The target, a TY-Chap N-terminal domain-containing protein from an Acidobacteriota bacterium: MKLSDAGGEIYAGLLDLMSEGGPGNFMVVSAGDIYVQFAGNPGNTHIHCESISNEYLPRKSKMSKKDIETLKSFGFVLGGDQIENFSRSYDIPTEDQARELADLTVRILKEVYGVAAAADVQIELSLE

The starting nanobody: EVQLVESGGGLVQAGGSLRLSCVASGIISRGSPMAWYRQPPGNERDWVATIMVNYPEVADSVKGRFTVSRDNAKNTLYLQMNSLEPEDTATYYCWDVLGRIWGQGTLVTVSS

A model of the two together, with the target as the first chain:
């Protein structure tokens, strides 16, 4: 599906992470080598979020210093616990907060990673 | 093309420990989720553990006994299994989410 149309499906996936499956729940929103990914658990409104770092990106897809500052302005940190992806936790107990996170995910892919609005994205949802 | 090769399985007494490895040829560790599954004899494949770069989780049945980890420099995913029980007897598989690829599996047999 196009990145510009993905917000609704990302939102639906975030709800599933909090209501279905089990502690192995994840969702990966990807465009080629780029991703934003989530982990959750049913009955819990806390969502773990990771945004791909330059450690894992091919040279031509690496973020500039300005891109990294934009990602940090959204509250992401690099290497919080020896980890090489940018990460942040969210608490999204309301539908509006879950929609905001879905919209932010689309915004990150566009504004930080430069994914075009018409580009194809894939959403991989696993509920374990 | 990525291949996943599990190792470290074998026969162990109940209460013992094993460390499973999953080594990739190629780029498997782009920080996307990787997982361990197990298939007990005559049963379906069950989820055991998942790890993102910043977020490991294990199934409730193994919580406190099993730990999943990764070493990016070695392209290797690990499963440390402690306090093993006969019910942990299974073939253990690693799974790479973005690659959509399984390893061949490594057999763990836990005797009483």
């Amino acid at each position: 599906m196009k990145l510009s149309d993905a917000g609704g499906e990302i939102y639906a996936g975030l709800l599933d992470l909090m209501s279905e499956g089990g502690p192995g729940n994840f969702m990966v929103v990807s465009a080629g080598d780029i991703y934003v990914q989530f982990a959750g658990n049913p009955g819990n409104t806390h969502i773990h979020c990771e945004s791909i770092s330059n450690e894992y990106l091919p040279r031509k897809s690496k973020m500039s210093k300005k891109d990294i500052e934009t990602l940090k302005s959204f509250g992401f940190v690099l290497g919080g616990d020896q980890i090489e992806n940018f990460s942040r936790s969210y608490d999204i107990p309301t539908e509006d907060q879950a929609r905001e996170l879905a919209d932010l995910t689309v915004r990150i892919l566009k504004e930080v990673y430069g994914v075009a609005a018409a580009a194809d994205v894939q959403i991989e949802l696993s509920l374990e | 093309e990525v291949q996943l090769v599990e190792s470290g399985g074998g026969l162990v007494q109940a209460g013992g420990s094993l460390r499973l490895s999953c080594v990739a040829s190629g780029i498997i560790s782009r920080g996307s989720p990787m997982a361990w599954y197990r298939q007990p004899p005559g049963n379906e494949r069950d989820w055991v553990a998942t790890i993102m770069v910043n977020y490991p989780e294990v199934a409730d049945s193994v919580k406190g006994r099993f730990t999943v980890s990764r070493d990016n420099a070695k392209n290797t995913l690990y499963l440390q299994m402690n306090s093993l029980e006969p019910e942990d007897t299974a073939t253990y598989y690693c799974w790479d989410v973005l690659g959509r690829i399984w390893g061949q599996g490594t057999l763990v047999t836990v005797s009483s």

The site is a set of target strands bearing F26, V28, Y35, Q37, E50 and E124, bordered by the P23–N25 loop and by Y56 on a helix. The binder meets it with all three CDR loops and some framework. Both chains are numbered sequentially, without an antibody scheme. Every structure and binding outcome here is computed, and none is measured.

Problem: What does E57Q, in CDR2, do to the starting design?

Solution: Predicted affinity increases. The glutamate only rests against target P23, whereas glutamine touches target G24 and hydrogen-bonds to the backbone of P23 and N25. An amide can donate hydrogen bonds that a carboxylate cannot, which probably suits this loop. This mutant becomes the incumbent, the best design so far and the base for further edits.

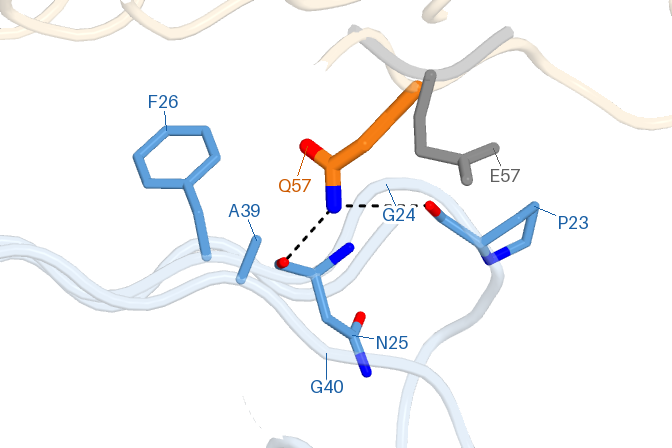
E57Q beside target P23, G24 and N25, with the old side chain gray, the new one orange and target residues blue. These views use one predicted model apiece and draw its polar contacts as dashes; only those that persist from model to model count as bonds in the text.

Problem: How does G31T+P33E+V97N, spanning CDR1 and CDR3, fare?

Solution: It is far less likely to bind, by the model, and cannot be placed reliably on the target. In the incumbent, binder G31 makes backbone hydrogen bonds to target Y35 and Q37, while binder P33 and V97 cover target F26. Polar replacements may suit that ring poorly, but no single edit can be blamed.

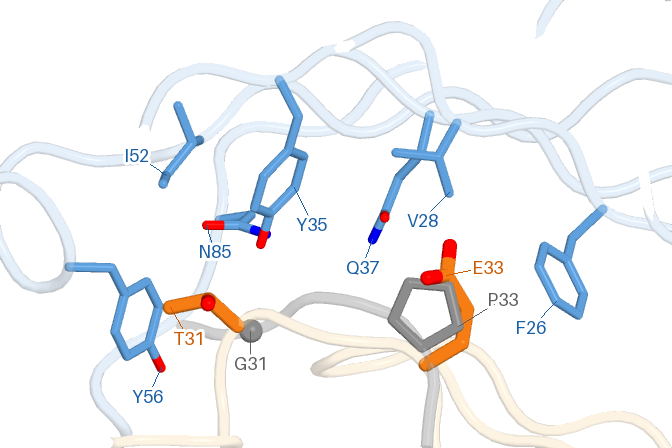
G31T+P33E with target F26, V28, Y35 and Q37.

Problem: What about two isoleucines in CDR2, T50I+V53I?

Solution: The mutant is predicted to bind more weakly. Both positions keep their partners, adding target G24 and E50 respectively. However, binder P33 loses target F26, and binder Q57 loses its bond to target P23, so the added bulk may unsettle neighbors.

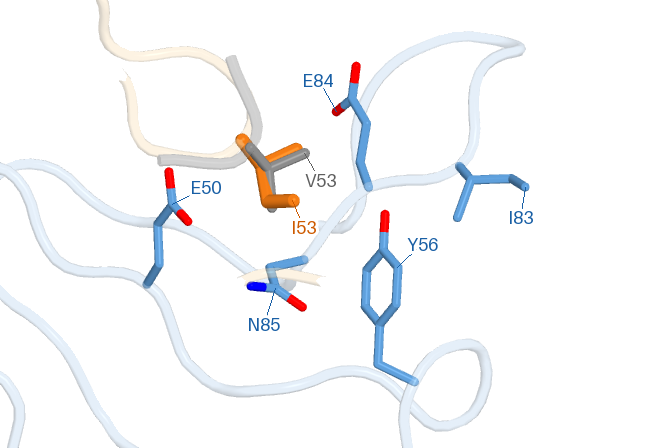
V53I among target E50, Y56, E84 and N85.

Problem: What follows from an edit in each CDR, S29M+M52F+L98F?

Solution: Predicted affinity decreases. Binder F52 adds target F26 and H48 to the methionine's contacts, but binder M29 only grazes target Y56, and binder F98 gives up the leucine's contact with target V28. Their separate effects are unresolved.

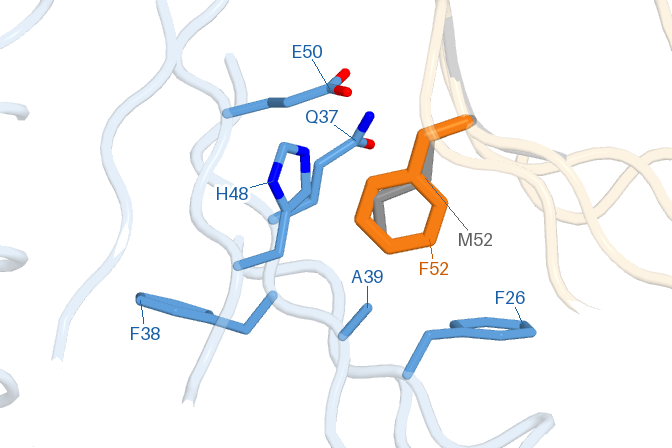
M52F with target F26, Q37, H48 and E50.

Problem: And if M52F comes as part of S29Y+M52F+V97F?

Solution: This mutant is predicted to bind more tightly and becomes the incumbent. Binder Y29 lies against target Y56, where serine had no steady partner. Binder F52 again reaches target F26 and H48, F97 adds target V28, and binder W95 now meets target F26. Broader aromatic packing plausibly outweighs the hydrogen bonds that binder Q57 loses, though the credit belongs to the set.

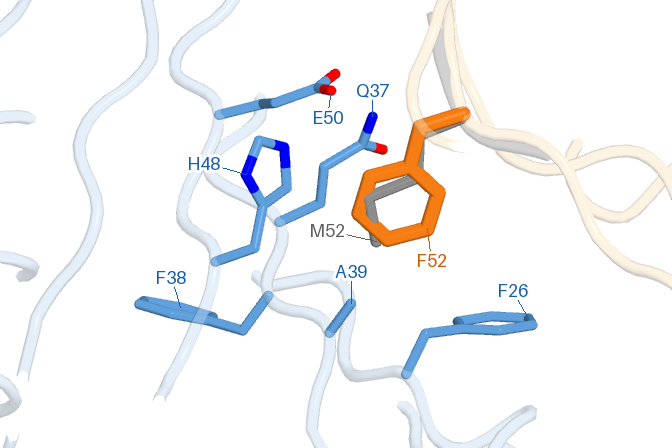
M52F facing target F26, F38, A39 and H48.

Problem: How does the model judge S32D+T50R+N54S, in CDR1 and CDR2?

Solution: It finds binding less likely. Binder positions 32 and 54 lose their faint contacts, R50 stays against target F26, and binder G31 loses its bond to target Q37. New charges near a hydrophobic patch may be costly to bury.

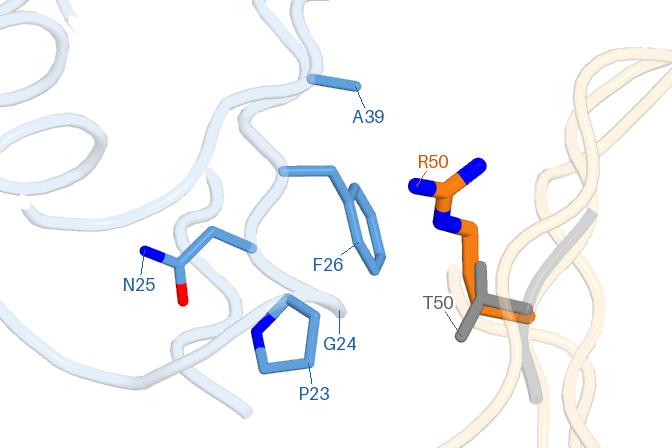
T50R near target G24, F26 and A39.

Problem: What happens with W95I alone, in CDR3?

Solution: Predicted affinity decreases sharply. Tryptophan reaches target F26, but isoleucine finds no lasting contact, and binder F97 also loses target V28. The large ring may both cover the target and brace CDR3.

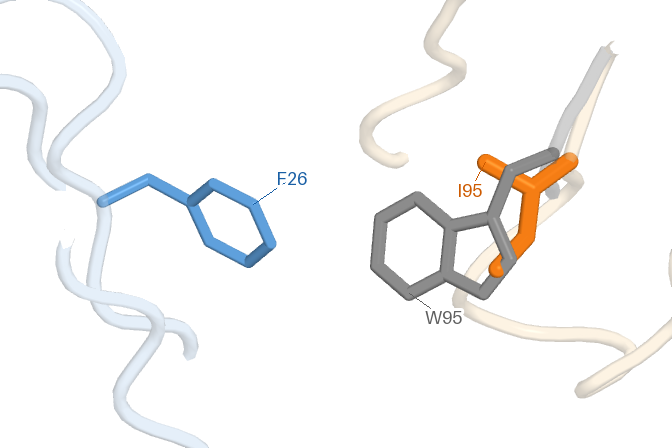
W95I beside target F26.

Problem: Does V58I, in CDR2, make a difference?

Solution: Predicted affinity is about the same, so the incumbent stays. Either side chain merely brushes target P23, suggesting a peripheral position. Binder Q57 regains its hydrogen bonds to that loop without evident benefit.

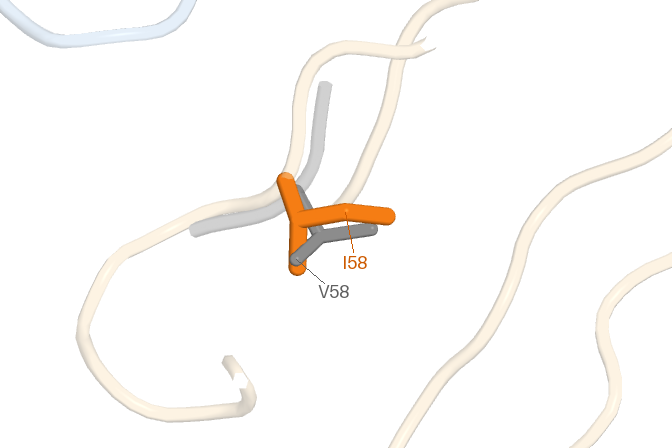
V58I, with no target residue near enough to draw.

Problem: What does R30Y do in CDR1?

Solution: The mutant is predicted to bind much more weakly. Tyrosine keeps the backbone bond to target Y35 and still hydrogen-bonds to target D33, but loses arginine's salt bridge there and its bond to the target Y56 backbone. Binder W95 also leaves target F26, so the cost may come from accommodating a rigid ring more than from losing the charge.

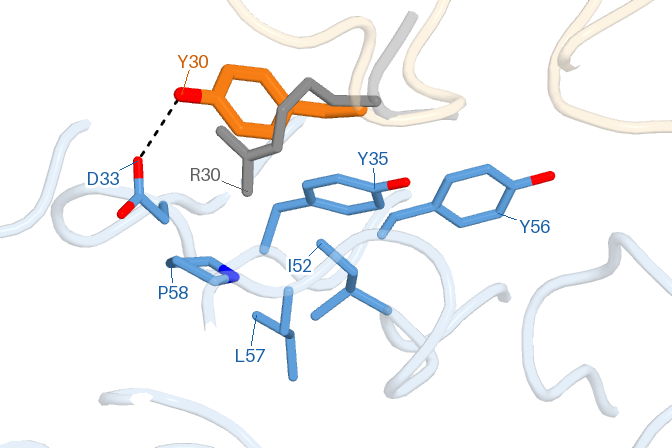
R30Y among target D33, Y35 and Y56.

Problem: What if that position takes serine, in R30S+S32G+T50W?

Solution: Predicted binding hardly changes, and the edits are not kept. Binder S30 retains only the backbone bond to target Y35, G32 remains marginal, and W50 spreads across target G24, F26 and A39. Either the arginine is dispensable or the other edits compensate.

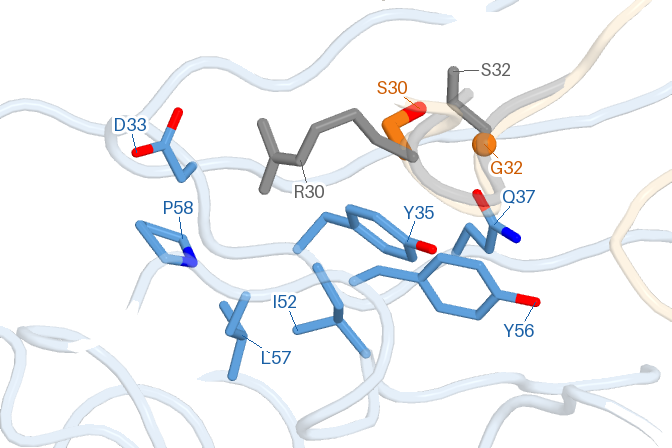
R30S+S32G with target D33, Y35, Q37 and Y56.

Problem: How do the conservative edits S32T+R100K, in CDR1 and CDR3, compare?

Solution: The mutant is more likely to bind, by the model, and takes over as incumbent. Threonine settles against target Y35, which serine only skimmed, and lysine preserves the salt bridge to target E124. The extra methyl may help, but neither edit is tested alone. Binder R30 loses its salt bridge to target D33, which therefore seems inessential.

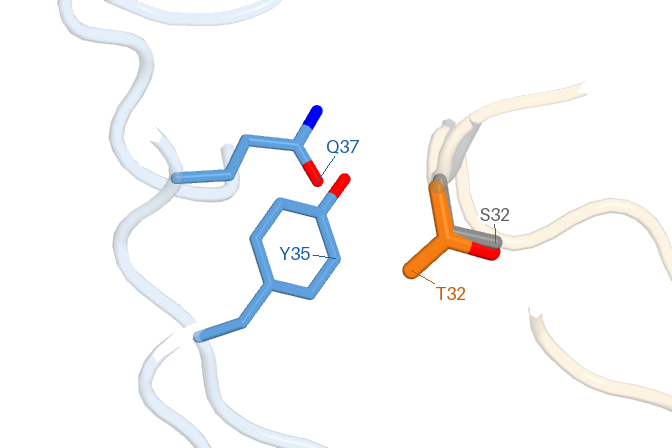
S32T beside target Y35 and Q37.

Problem: Where does F52M+N54G, in CDR2, leave the design?

Solution: Predicted affinity holds roughly level, and the incumbent remains. Methionine loses target F26 and H48, and glycine drops hydrogen bonds to target E50, N85 and S87. Fresh contacts from binder T50 and Q57 may offset this, or the lost ones may contribute little.

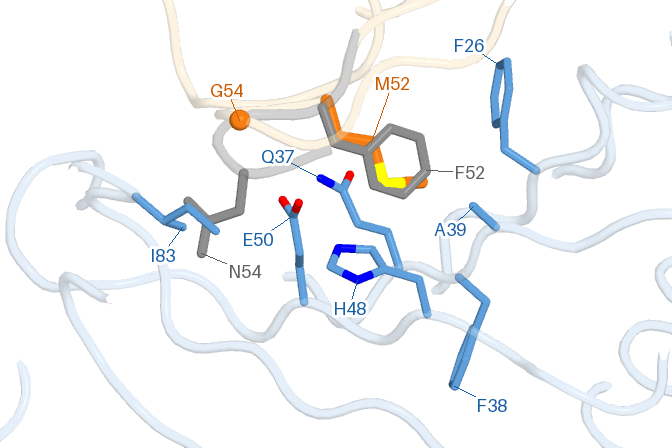
F52M+N54G with target F26, H48, E50 and I83.

Problem: And F52M by itself?

Solution: The model finds it about as likely to bind, so phenylalanine stays. Here methionine covers the same target residues except H48. This suggests that the earlier gain from S29Y+M52F+V97F owes more to the other two edits.

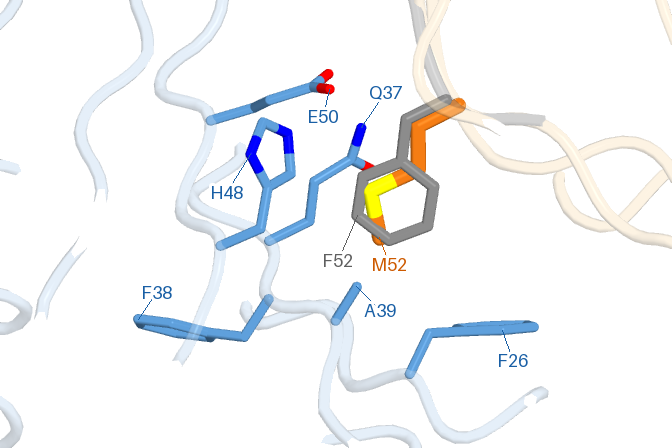
F52M facing target F26, Q37, A39 and H48.

Problem: What comes of Y29K+G31N+F52Y, across CDR1 and CDR2?

Solution: Predicted affinity falls steeply. Binder K29 gains a salt bridge to target E55, N31 touches target Y56, and Y52 bonds to the target backbone at Q37 and H48 while leaving F26 and E50. Meanwhile, binder R30 and V53 lose backbone bonds to target Y35 and E50 respectively. The new side chains may be displacing both loops.

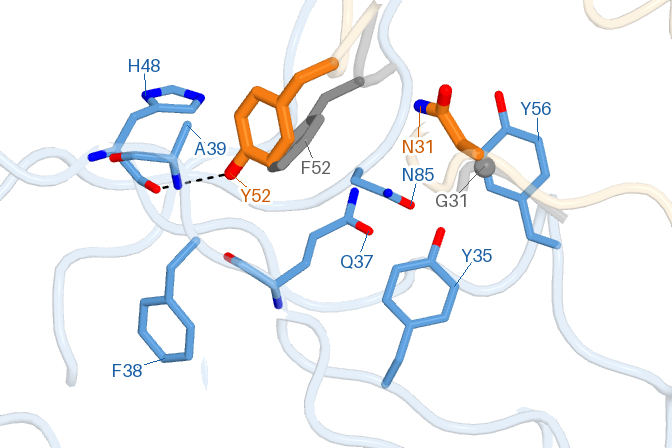
F52Y+G31N among target Y35, Q37, H48 and Y56.

Problem: What is the effect of smaller CDR1 residues, T32G+P33A?

Solution: Weaker binding is predicted. Glycine gives up most of the contact with target Y35, and alanine keeps target F26 but misses V28. Reduced packing and a more flexible loop are both plausible causes.

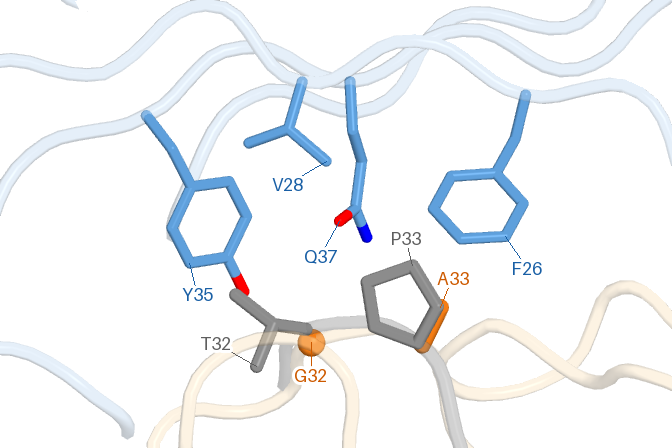
P33A+T32G with target F26, V28, Y35 and Q37.

Problem: How does the incumbent respond to F97I, in CDR3?

Solution: Its predicted affinity decreases. Isoleucine still meets target F26 and E124 but no longer V28. Hydrophobicity alone seems insufficient without the ring's reach.

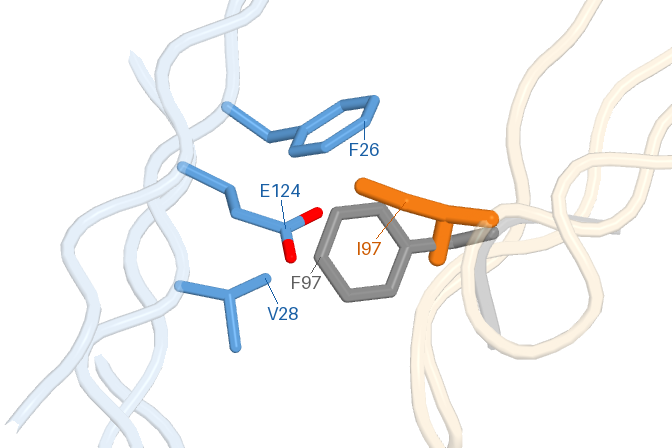
F97I against target F26, V28 and E124.

Problem: What does a ring do in CDR1, with P33F?

Solution: By the model, binding becomes far less likely. Proline touches target F26 and V28, phenylalanine only F26, and binder R30 loses its bond to target Y56. Proline's compact shape and constrained backbone probably fit this spot better.

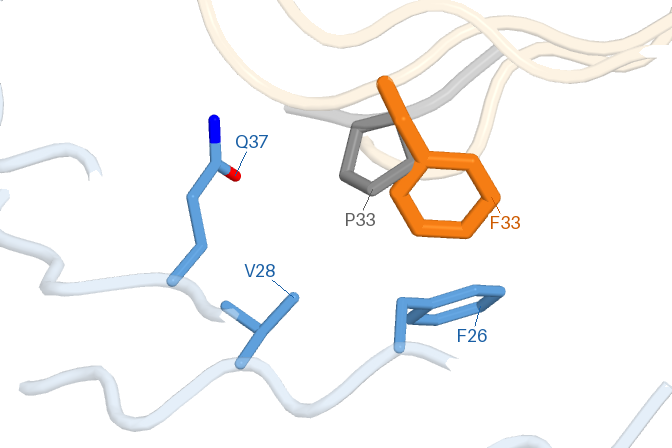
P33F near target F26, V28 and Q37.

The best design overall carries S29Y+S32T+M52F+E57Q+V97F+R100K, has a confidently modelled interface, and is predicted to bind far more tightly than the start: EVQLVESGGGLVQAGGSLRLSCVASGIIYRGTPMAWYRQPPGNERDWVATIFVNYPQVADSVKGRFTVSRDNAKNTLYLQMNSLEPEDTATYYCWDFLGKIWGQGTLVTVSS

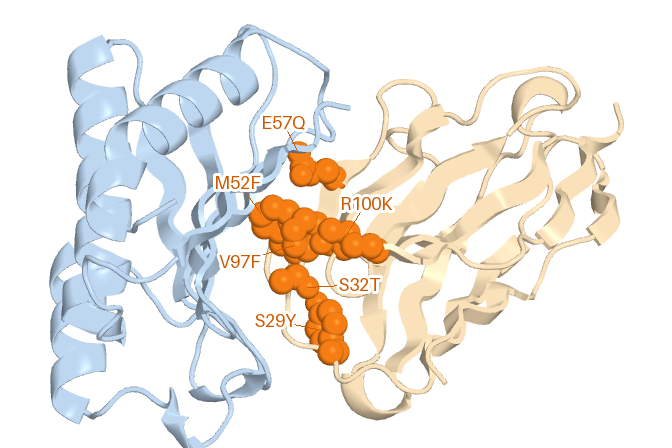
The final complex, with the target pale blue, the binder pale orange and changed side chains as orange spheres.

What, then, does this target want? The predictions favor hydrophobic cover over target F26 and V28, supplied by a compact proline at binder position 33 and aromatic rings at 95 and 97. Single edits support all three. They also favor an amide at binder 57, beside the target's P23–N25 loop. Binder Y29 on target Y56, T32 on target Y35 and K100 opposite target E124 are favored too, though only as parts of combinations.

Binder position 52 accepts phenylalanine or methionine about equally, and 58 accepts valine or isoleucine. The predictions disfavor isoleucine at 95 or 97, tyrosine at 30, and every tested mutant that replaces G31 or P33. They also suggest avoiding new charges beside target F26, and new contacts that come at the price of the backbone bonds to target Y35 and Q37.